Student: The target is cytochrome c oxidase assembly factor 6 from Tremellales, and the binder is a nanobody, numbered sequentially along its chain.

Target: MFGLFSSSSSSPPPTTSTNPPNKAERQACWDSRDTYFTCLTDNGVRLAGEEGKGVCEKEKEVYSRNCGKSWIDYFNKRRALELRQKATFDAASKQRDENPANVGR

Starting design: QVQLQESGGGLVQAGGSLRLSCAASGTIFQLFFMGWYRQAPGKERELVAGIFPDGNTIYADSVKSRFTISRDNAKNTVYLQMNSLKPEDTAVYYCAADDIDDPDDQYWGQGTQVTVSS

Predicted structure:
Amino acid sequence: MFGLFSSSSSSPPPTTSTNPPNKAERQACWDSRDTYFTCLTDNGVRLAGEEGKGVCEKEKEVYSRNCGKSWIDYFNKRRALELRQKATFDAASKQRDENPANVGR
Amino acid sequence: QVQLQESGGGLVQAGGSLRLSCAASGTIFQLFFMGWYRQAPGKERELVAGIFPDGNTIYADSVKSRFTISRDNAKNTVYLQMNSLKPEDTAVYYCAADDIDDPDDQYWGQGTQVTVSS
Repeated sequence: MFGLFSSSSSSPPPTTSTNPPNKAERQACWDSRDTYFTCLTDNGVRLAGEEGKGVCEKEKEVYSRNCGKSWIDYFNKRRALELRQKATFDAASKQRDENPANVGR
Repeated sequence: QVQLQESGGGLVQAGGSLRLSCAASGTIFQLFFMGWYRQAPGKERELVAGIFPDGNTIYADSVKSRFTISRDNAKNTVYLQMNSLKPEDTAVYYCAADDIDDPDDQYWGQGTQVTVSS
């Protein structure tokens, strides 16, 4: 079934971020991004990179492996901006999980 | 469904300048990462320069300080200003558009030849 040369064995570690991603690579990147961001939100972390030691490390590793660095930088910055622009949506969800403050207004 | 049209390629002497344009049809432009890629004979296509929807830019090390990418959202157009051209810059240059939110939504132009003579 599987032959001696079923895949290229001459794929060294990436030294550039230059090859255009195909559909499968884009899907893996987007899926791992969403998994990592969901983990951040579930743990009450607003900014990627500020989660603290041990939090979402597996998710971050998969994300970093599946996405190029420039795309990671962009997605992380966009999440921060969206949270700022949609503060009531994400902040309200986080506030309700951690502090039902509006009960006593 | 989305069309990308490159223009501005041609023959230029080493040390010269050239400006590539990529006009995009439709309303997707402002949500897309826009990239210029190039492919020299016998080589893989490589990213030359890219610009994200927020205006952040990236460049291949081989073209840093010589090439400048920019976008004009009102005209749905991305530009590549190429200065101090070298024979090594000879390639077919492709414009590409990547939807940041839909991994299936990627588009390519047909390419424009840039030839730098020594």

How does the nanobody sit?

Tutor: Nothing here has been made or tested; structures and binding outcomes alike are predictions. The binder's F33 in CDR1 and F52, P53 and D54 in CDR2 cover a largely aromatic target patch, S70, W71 and Y74. CDR3 reaches that patch too, and pairs its aspartates with the target's K23, R26 and R78. Framework residues Y37, L47 and W108 meet the target loop at T18 and P20.

Student: The first trial changes the binder's F to L at position 33, D to I at 98 and D to I at 104. F33 rests on target W71, while the aspartates form salt bridges with target R26 and K23. I'm curious whether this holds the target more firmly.

Tutor: No, much less firmly in the prediction, and no reliable pose emerges. Isoleucine cannot form either salt bridge, a plausible cost, though the lost ring may matter too.

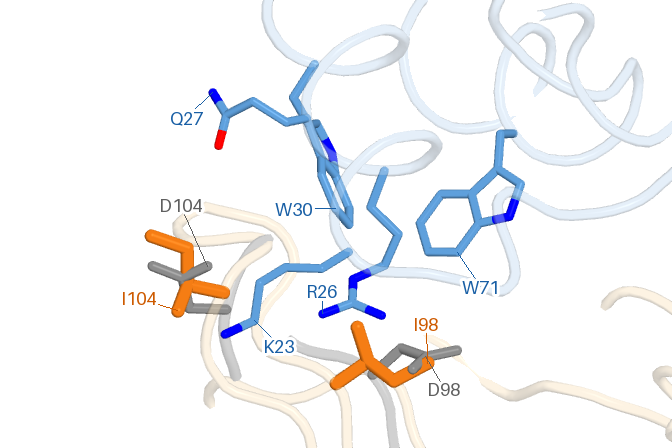
D to I at positions 98 and 104 near target K23, R26 and W71, with old side chains gray, new ones orange and target residues blue. Only one of the repeated predictions is pictured each time, with dashes for its possible hydrogen bonds; the text counts only contacts that most of the models share.

Student: Next come Q to S at position 30, P to S at 53 and D to N at 99. Q30 has no steady partner, P53 lies against target Y74, and D99 grazes target R26 and W30. Does this affect binding at all?

Tutor: Yes, predicted binding weakens greatly, leaving the placement uncertain. Proline has the clearest contact and stiffens its loop, so I suspect its loss.

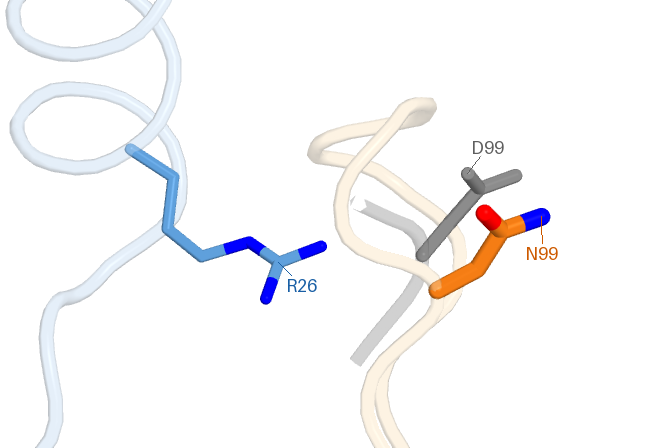
D to N at position 99, beside target R26.

Student: Take D to E at position 54, D to G at 99 and D to S at 101. D54 touches target Y74, D99 is peripheral, and D101 pairs with target R78. Is that neutral?

Tutor: No, it is predicted to be detrimental, with no dependable pose. Serine gives up a salt bridge and glycine may loosen CDR3.

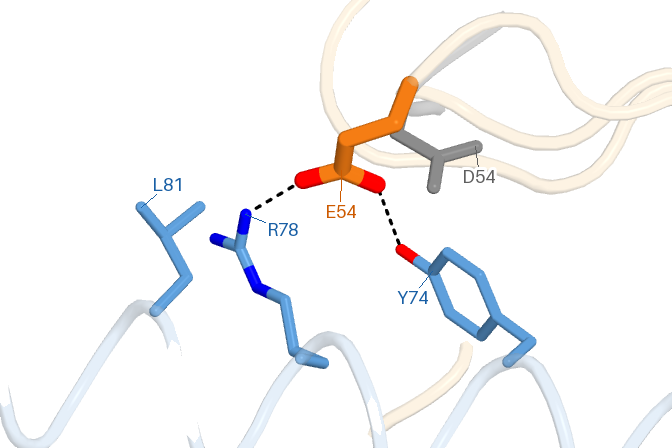
D to E at position 54, near target Y74, R78 and L81.

Student: Consider F to V at position 33, I to R at 100 and P to L at 103. F33 meets target W71; I100 nestles against W71, Y74 and F75; P103 lies along R26, Q27 and W30. What happens to binding?

Tutor: It weakens sharply in the model, and the pose is unresolved. Arginine probably suits that aromatic hollow poorly, especially with target R78 nearby, but two other contacts change with it.

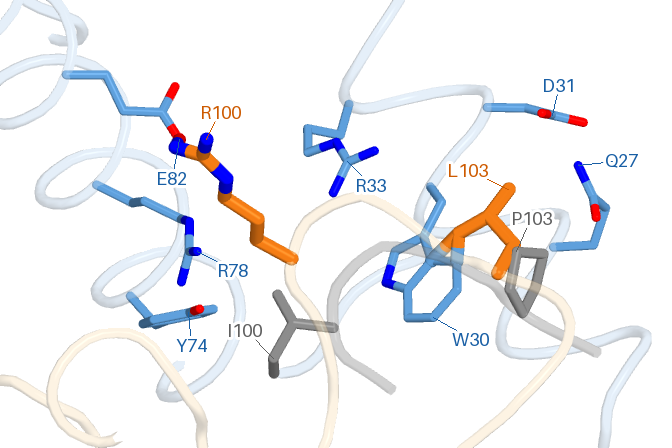
I to R at position 100 and P to L at 103, near target Q27, W30, Y74 and R78.

Student: Do F to T at position 52 and P to Y at 103 hurt binding? F52 spans target S70, W71 and Y74, and P103 adjoins target R26, Q27 and W30.

Tutor: Yes, they are expected to hurt badly, and no convincing complex appears. Threonine cannot cover what a phenyl ring does, which could explain it without tyrosine being at fault.

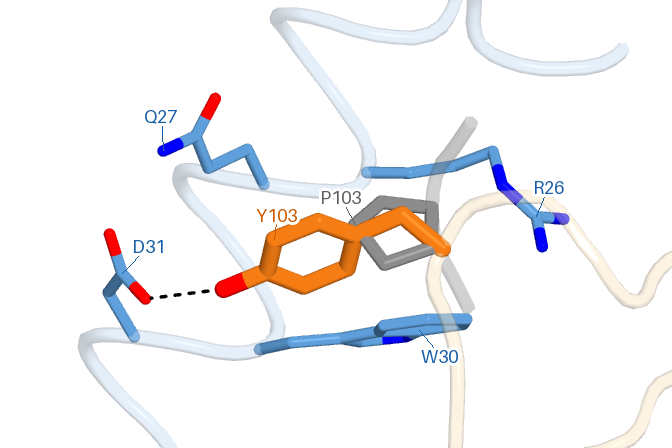
P to Y at position 103, near target R26, Q27 and W30.

Student: I wonder whether F to Y at position 32, P to S at 53 and I to V at 100 give a firmer hold. F32 lacks a steady contact, P53 touches target Y74, and I100 fills the target's aromatic hollow.

Tutor: No, the predicted hold is far weaker, without a trustworthy pose. Serine at 53 recurs in a large loss, though again not alone.

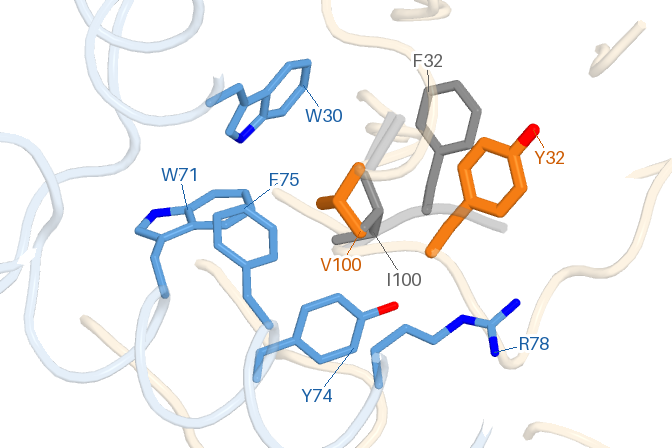
F to Y at position 32 and I to V at 100, with target W30, W71, Y74 and F75.

Student: Do D to I at position 54 and P to E at 103 do anything? The old residues touch target Y74 and the target's R26, Q27 and W30, respectively.

Tutor: Yes, they weaken computed binding, and the pose stays in doubt. Another acid may sit poorly in an already acidic CDR3, but there are no contacts to confirm that.

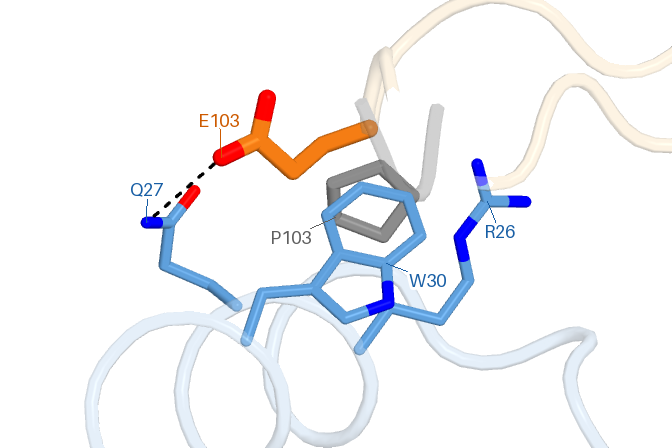
P to E at position 103, beside target R26, Q27 and W30.

Student: Now I to V at position 100, P to S at 103 and Q to T at 106. I100 occupies the hollow, while P103 and Q106 both lean on target R26. Is this neutral?

Tutor: No, it is predicted to be beneficial, and becomes the working design. V100 keeps target W71, Y74 and the backbone hydrogen bond to W30, but loses F75. S103 hydrogen-bonds to target Q27, and T106 bonds to R26 and touches P20. Binder D104 gains a backbone bond to R26, while L47 lets go of target T18. The new polar contacts may outweigh those losses. Valine's presence here also suggests it was not the main trouble when combined with substitutions at 32 and 53.

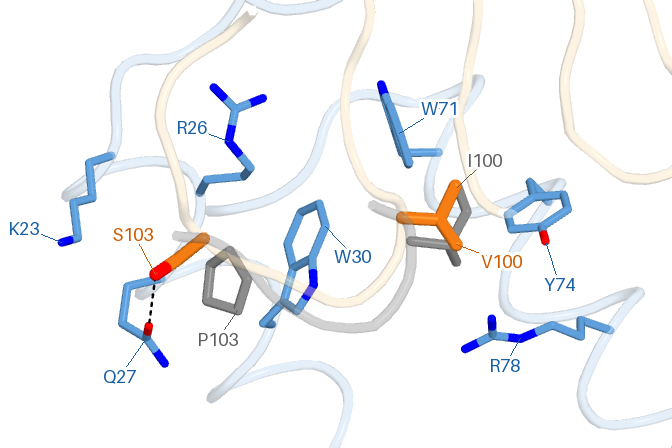
I to V at position 100 and P to S at 103, among target R26, Q27, W30, W71 and Y74.

Student: From there, what do N to V at position 56, I to E at 58 and D to A at 105 do? N56 brushes target K77, I58 rests on S70, and D105 touches K23 and hydrogen-bonds to its backbone.

Tutor: They strengthen predicted binding, so all three carry forward. E58 hydrogen-bonds to target S70, whose hydroxyl suits a polar partner, while V56 and A105 only skim the target. The framework's E44, R45 and L47 engage target N19, P20 and T18, although CDR3 sheds some contacts with Q27, R26 and P20. The gain may come from the whole binder settling differently.

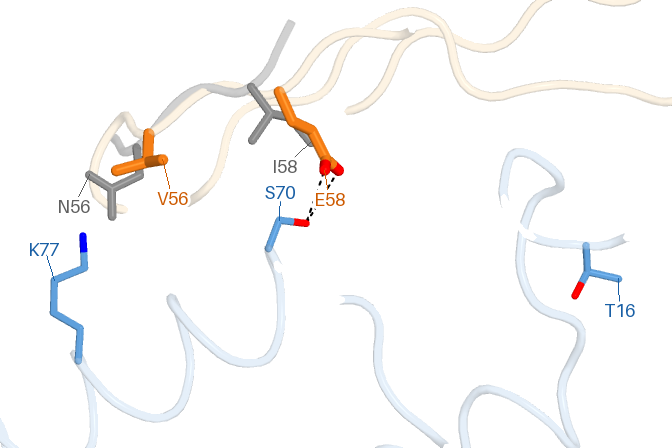
N to V at position 56 and I to E at 58, near target S70 and K77.

Student: Do S to F at position 103 and D to Q at 104 hurt? S103 currently touches target R26 and W30 and hydrogen-bonds to Q27, and D104 has its salt bridge with K23.

Tutor: No, they help in the prediction, and both join the working design. F103 spreads across target K23, R26, Q27 and W30, keeping the backbone bond to R26. Q104 lies against K23 and hydrogen-bonds to it, so a charge seems optional there. Binder D101 loses a salt bridge to target R33. The ring's broad contact with tryptophan and long side chains likely compensates, though glutamine may share the credit.

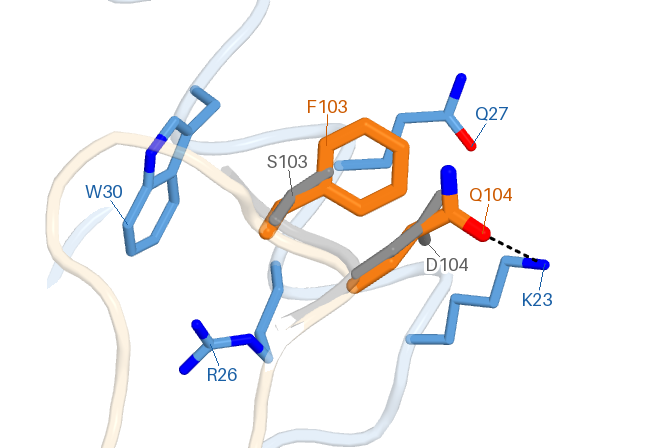
S to F at position 103 and D to Q at 104, against target K23, R26, Q27 and W30.

Student: I'd like your view on D to I at position 98, D to L at 99 and F to D at 103. D98 pairs with target R26 and touches W71, D99 is marginal, and F103 covers the target from K23 to W30. Is the hold firmer than the working design's?

Tutor: No, it is modelled as far weaker. I98 keeps only target W71, L99 grazes W30, and D103 touches only Q27. Binder V100 also loses its backbone bond to W30, and L47 its packing against target T18. Releasing R26 at both 98 and 103 probably matters.

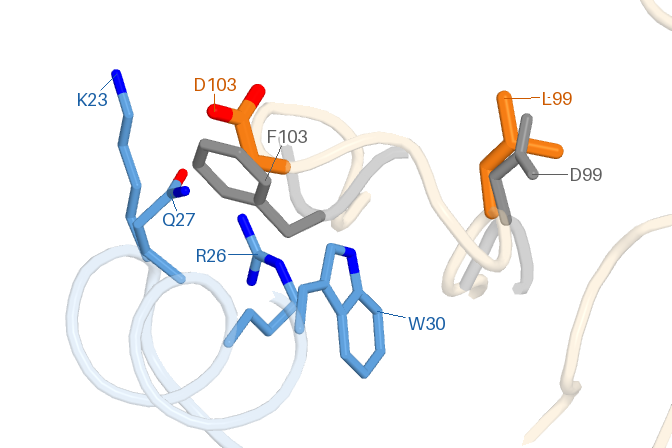
D to L at position 99 and F to D at 103, near target K23, R26, Q27 and W30.

Student: Do P to F at position 53 and V to T at 100 change binding? Both old residues touch target Y74, and V100 also meets W71.

Tutor: Yes, predicted binding falls steeply, with no settled pose. Threonine resembles valine in shape but brings a hydroxyl into hydrophobic surroundings; phenylalanine may also crowd proline's spot.

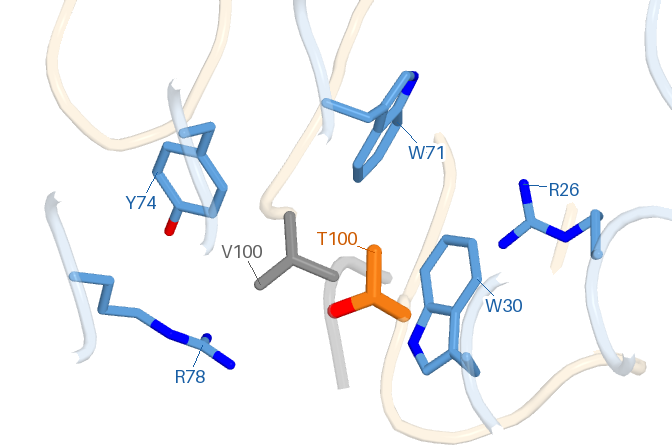
V to T at position 100, overlaid on the working design's pose near target W30, W71 and Y74.

Student: Is it neutral to change P to S at position 53, V to I at 100 and F to P at 103? These residues contact target Y74, the hollow, and the stretch from K23 to W30, respectively.

Tutor: No, it is strongly detrimental in the model. S53 hydrogen-bonds to target Y74, I100 matches valine's contacts, and P103 misses K23. Binder Q104 gains a bond to target Q27, while L47 stops resting against T18. These modest shifts don't fully explain the drop; losing proline's rigidity at 53 and the ring at 103 might.

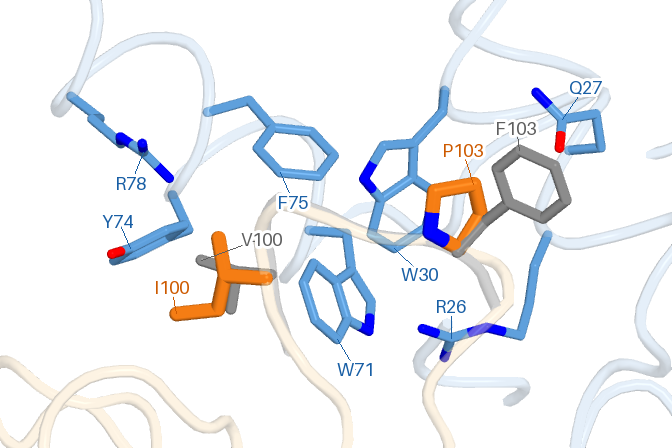
V to I at position 100 and F to P at 103, with target R26, Q27, W30, W71 and Y74.

Student: What about V to A at position 56, E to Y at 58 and D to R at 98? V56 skims target K77, E58 bonds to S70, and D98 pairs with R26.

Tutor: Expected binding weakens greatly, and the binder cannot be placed reliably. Arginine facing target R26 would turn attraction into repulsion, my leading suspect.

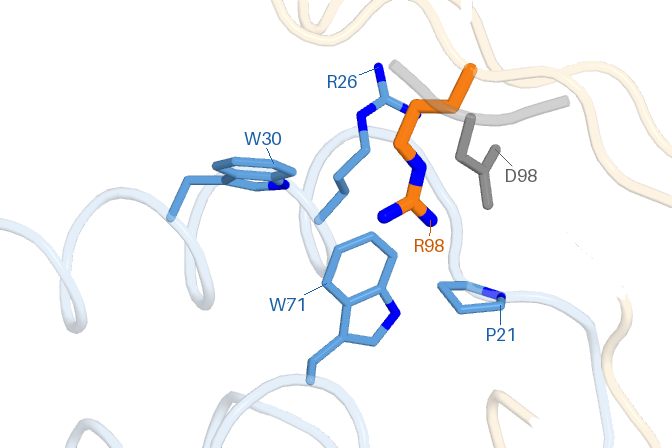
D to R at position 98, near target P21, R26, W30 and W71.

Student: Do F to I at position 52, P to D at 53 and V to N at 100 hurt? All three old residues contact target Y74, and F52 and V100 share W71.

Tutor: Yes, severely by prediction, with no clear pose. Removing a ring and adding two polar groups probably strips the aromatic patch of its hydrophobic cover.

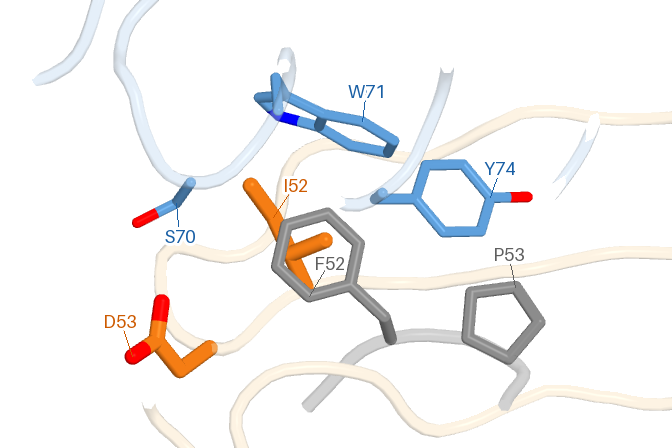
F to I at position 52 and P to D at 53, beside target S70, W71 and Y74.

Student: I'm curious whether F to L at position 52, P to V at 53 and A to V at 105 tighten the hold. The first two sit on the target's aromatic patch, and A105 just reaches target R26.

Tutor: No, the computed hold is much looser and the pose uncertain. All three stay nonpolar, so shape probably matters as well as hydrophobicity.

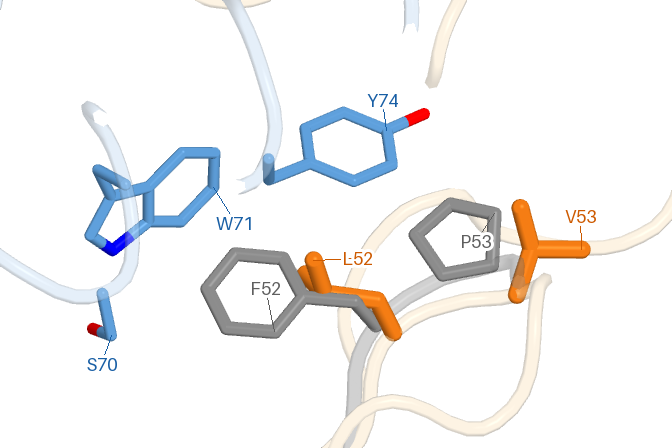
F to L at position 52 and P to V at 53, overlaid on the working design's pose at target S70, W71 and Y74.

Student: Do P to I at position 53 and D to S at 102 affect binding? P53 touches target Y74, while D102 has only glancing contact with target R26 and W30.

Tutor: Yes, predicted binding weakens greatly, with no credible placement. Proline's loss is again suspect, although D102 could be supporting CDR3's shape.

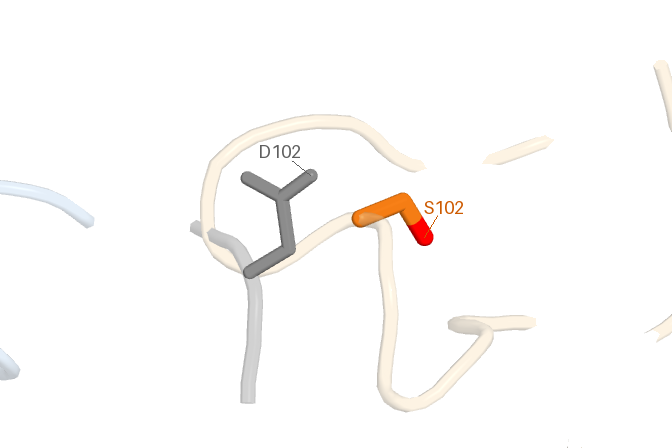
D to S at position 102, overlaid on the working design's pose, with no target residue close enough to draw.

Student: Which design comes out best?

Tutor: The one carrying V56, E58, V100, F103, Q104, A105 and T106. It is predicted to bind far better than the start, with a confidently modelled interface.

Final design: QVQLQESGGGLVQAGGSLRLSCAASGTIFQLFFMGWYRQAPGKERELVAGIFPDGVTEYADSVKSRFTISRDNAKNTVYLQMNSLKPEDTAVYYCAADDVDDFQATYWGQGTQVTVSS

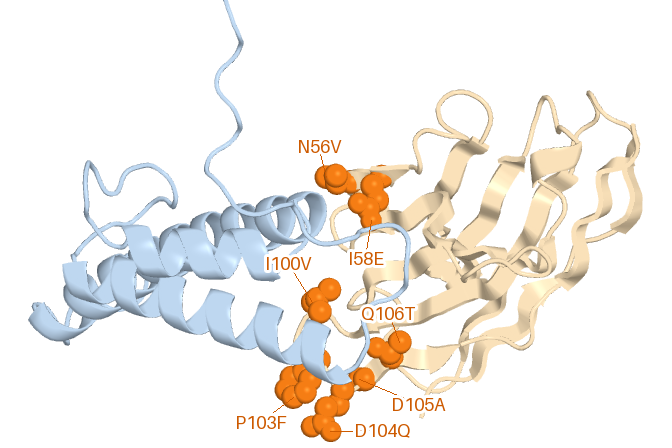
The whole final complex, with the target pale blue, the binder pale orange and side chains that differ from the start as orange spheres.

Student: So what does this target want from a binder?

Tutor: The predictions favor hydrophobic cover over target W71 and Y74, from the binder's F33, F52, P53 and a valine or isoleucine at 100. They favor phenylalanine at 103 across target K23, R26, Q27 and W30, and acids at 54, 98 and 101 facing K77, R26 and R78. Hydrogen-bonding side chains at 58, 104 and 106 suit target S70, K23 and R26, while the framework holds the loop from T18 to P20.

They disfavor replacing P53, removing the rings at 33 or 52, putting polar groups at 100, placing acids at 103, and losing the acid at 98. Since substitutions always come in groups here, each of these preferences remains an inference.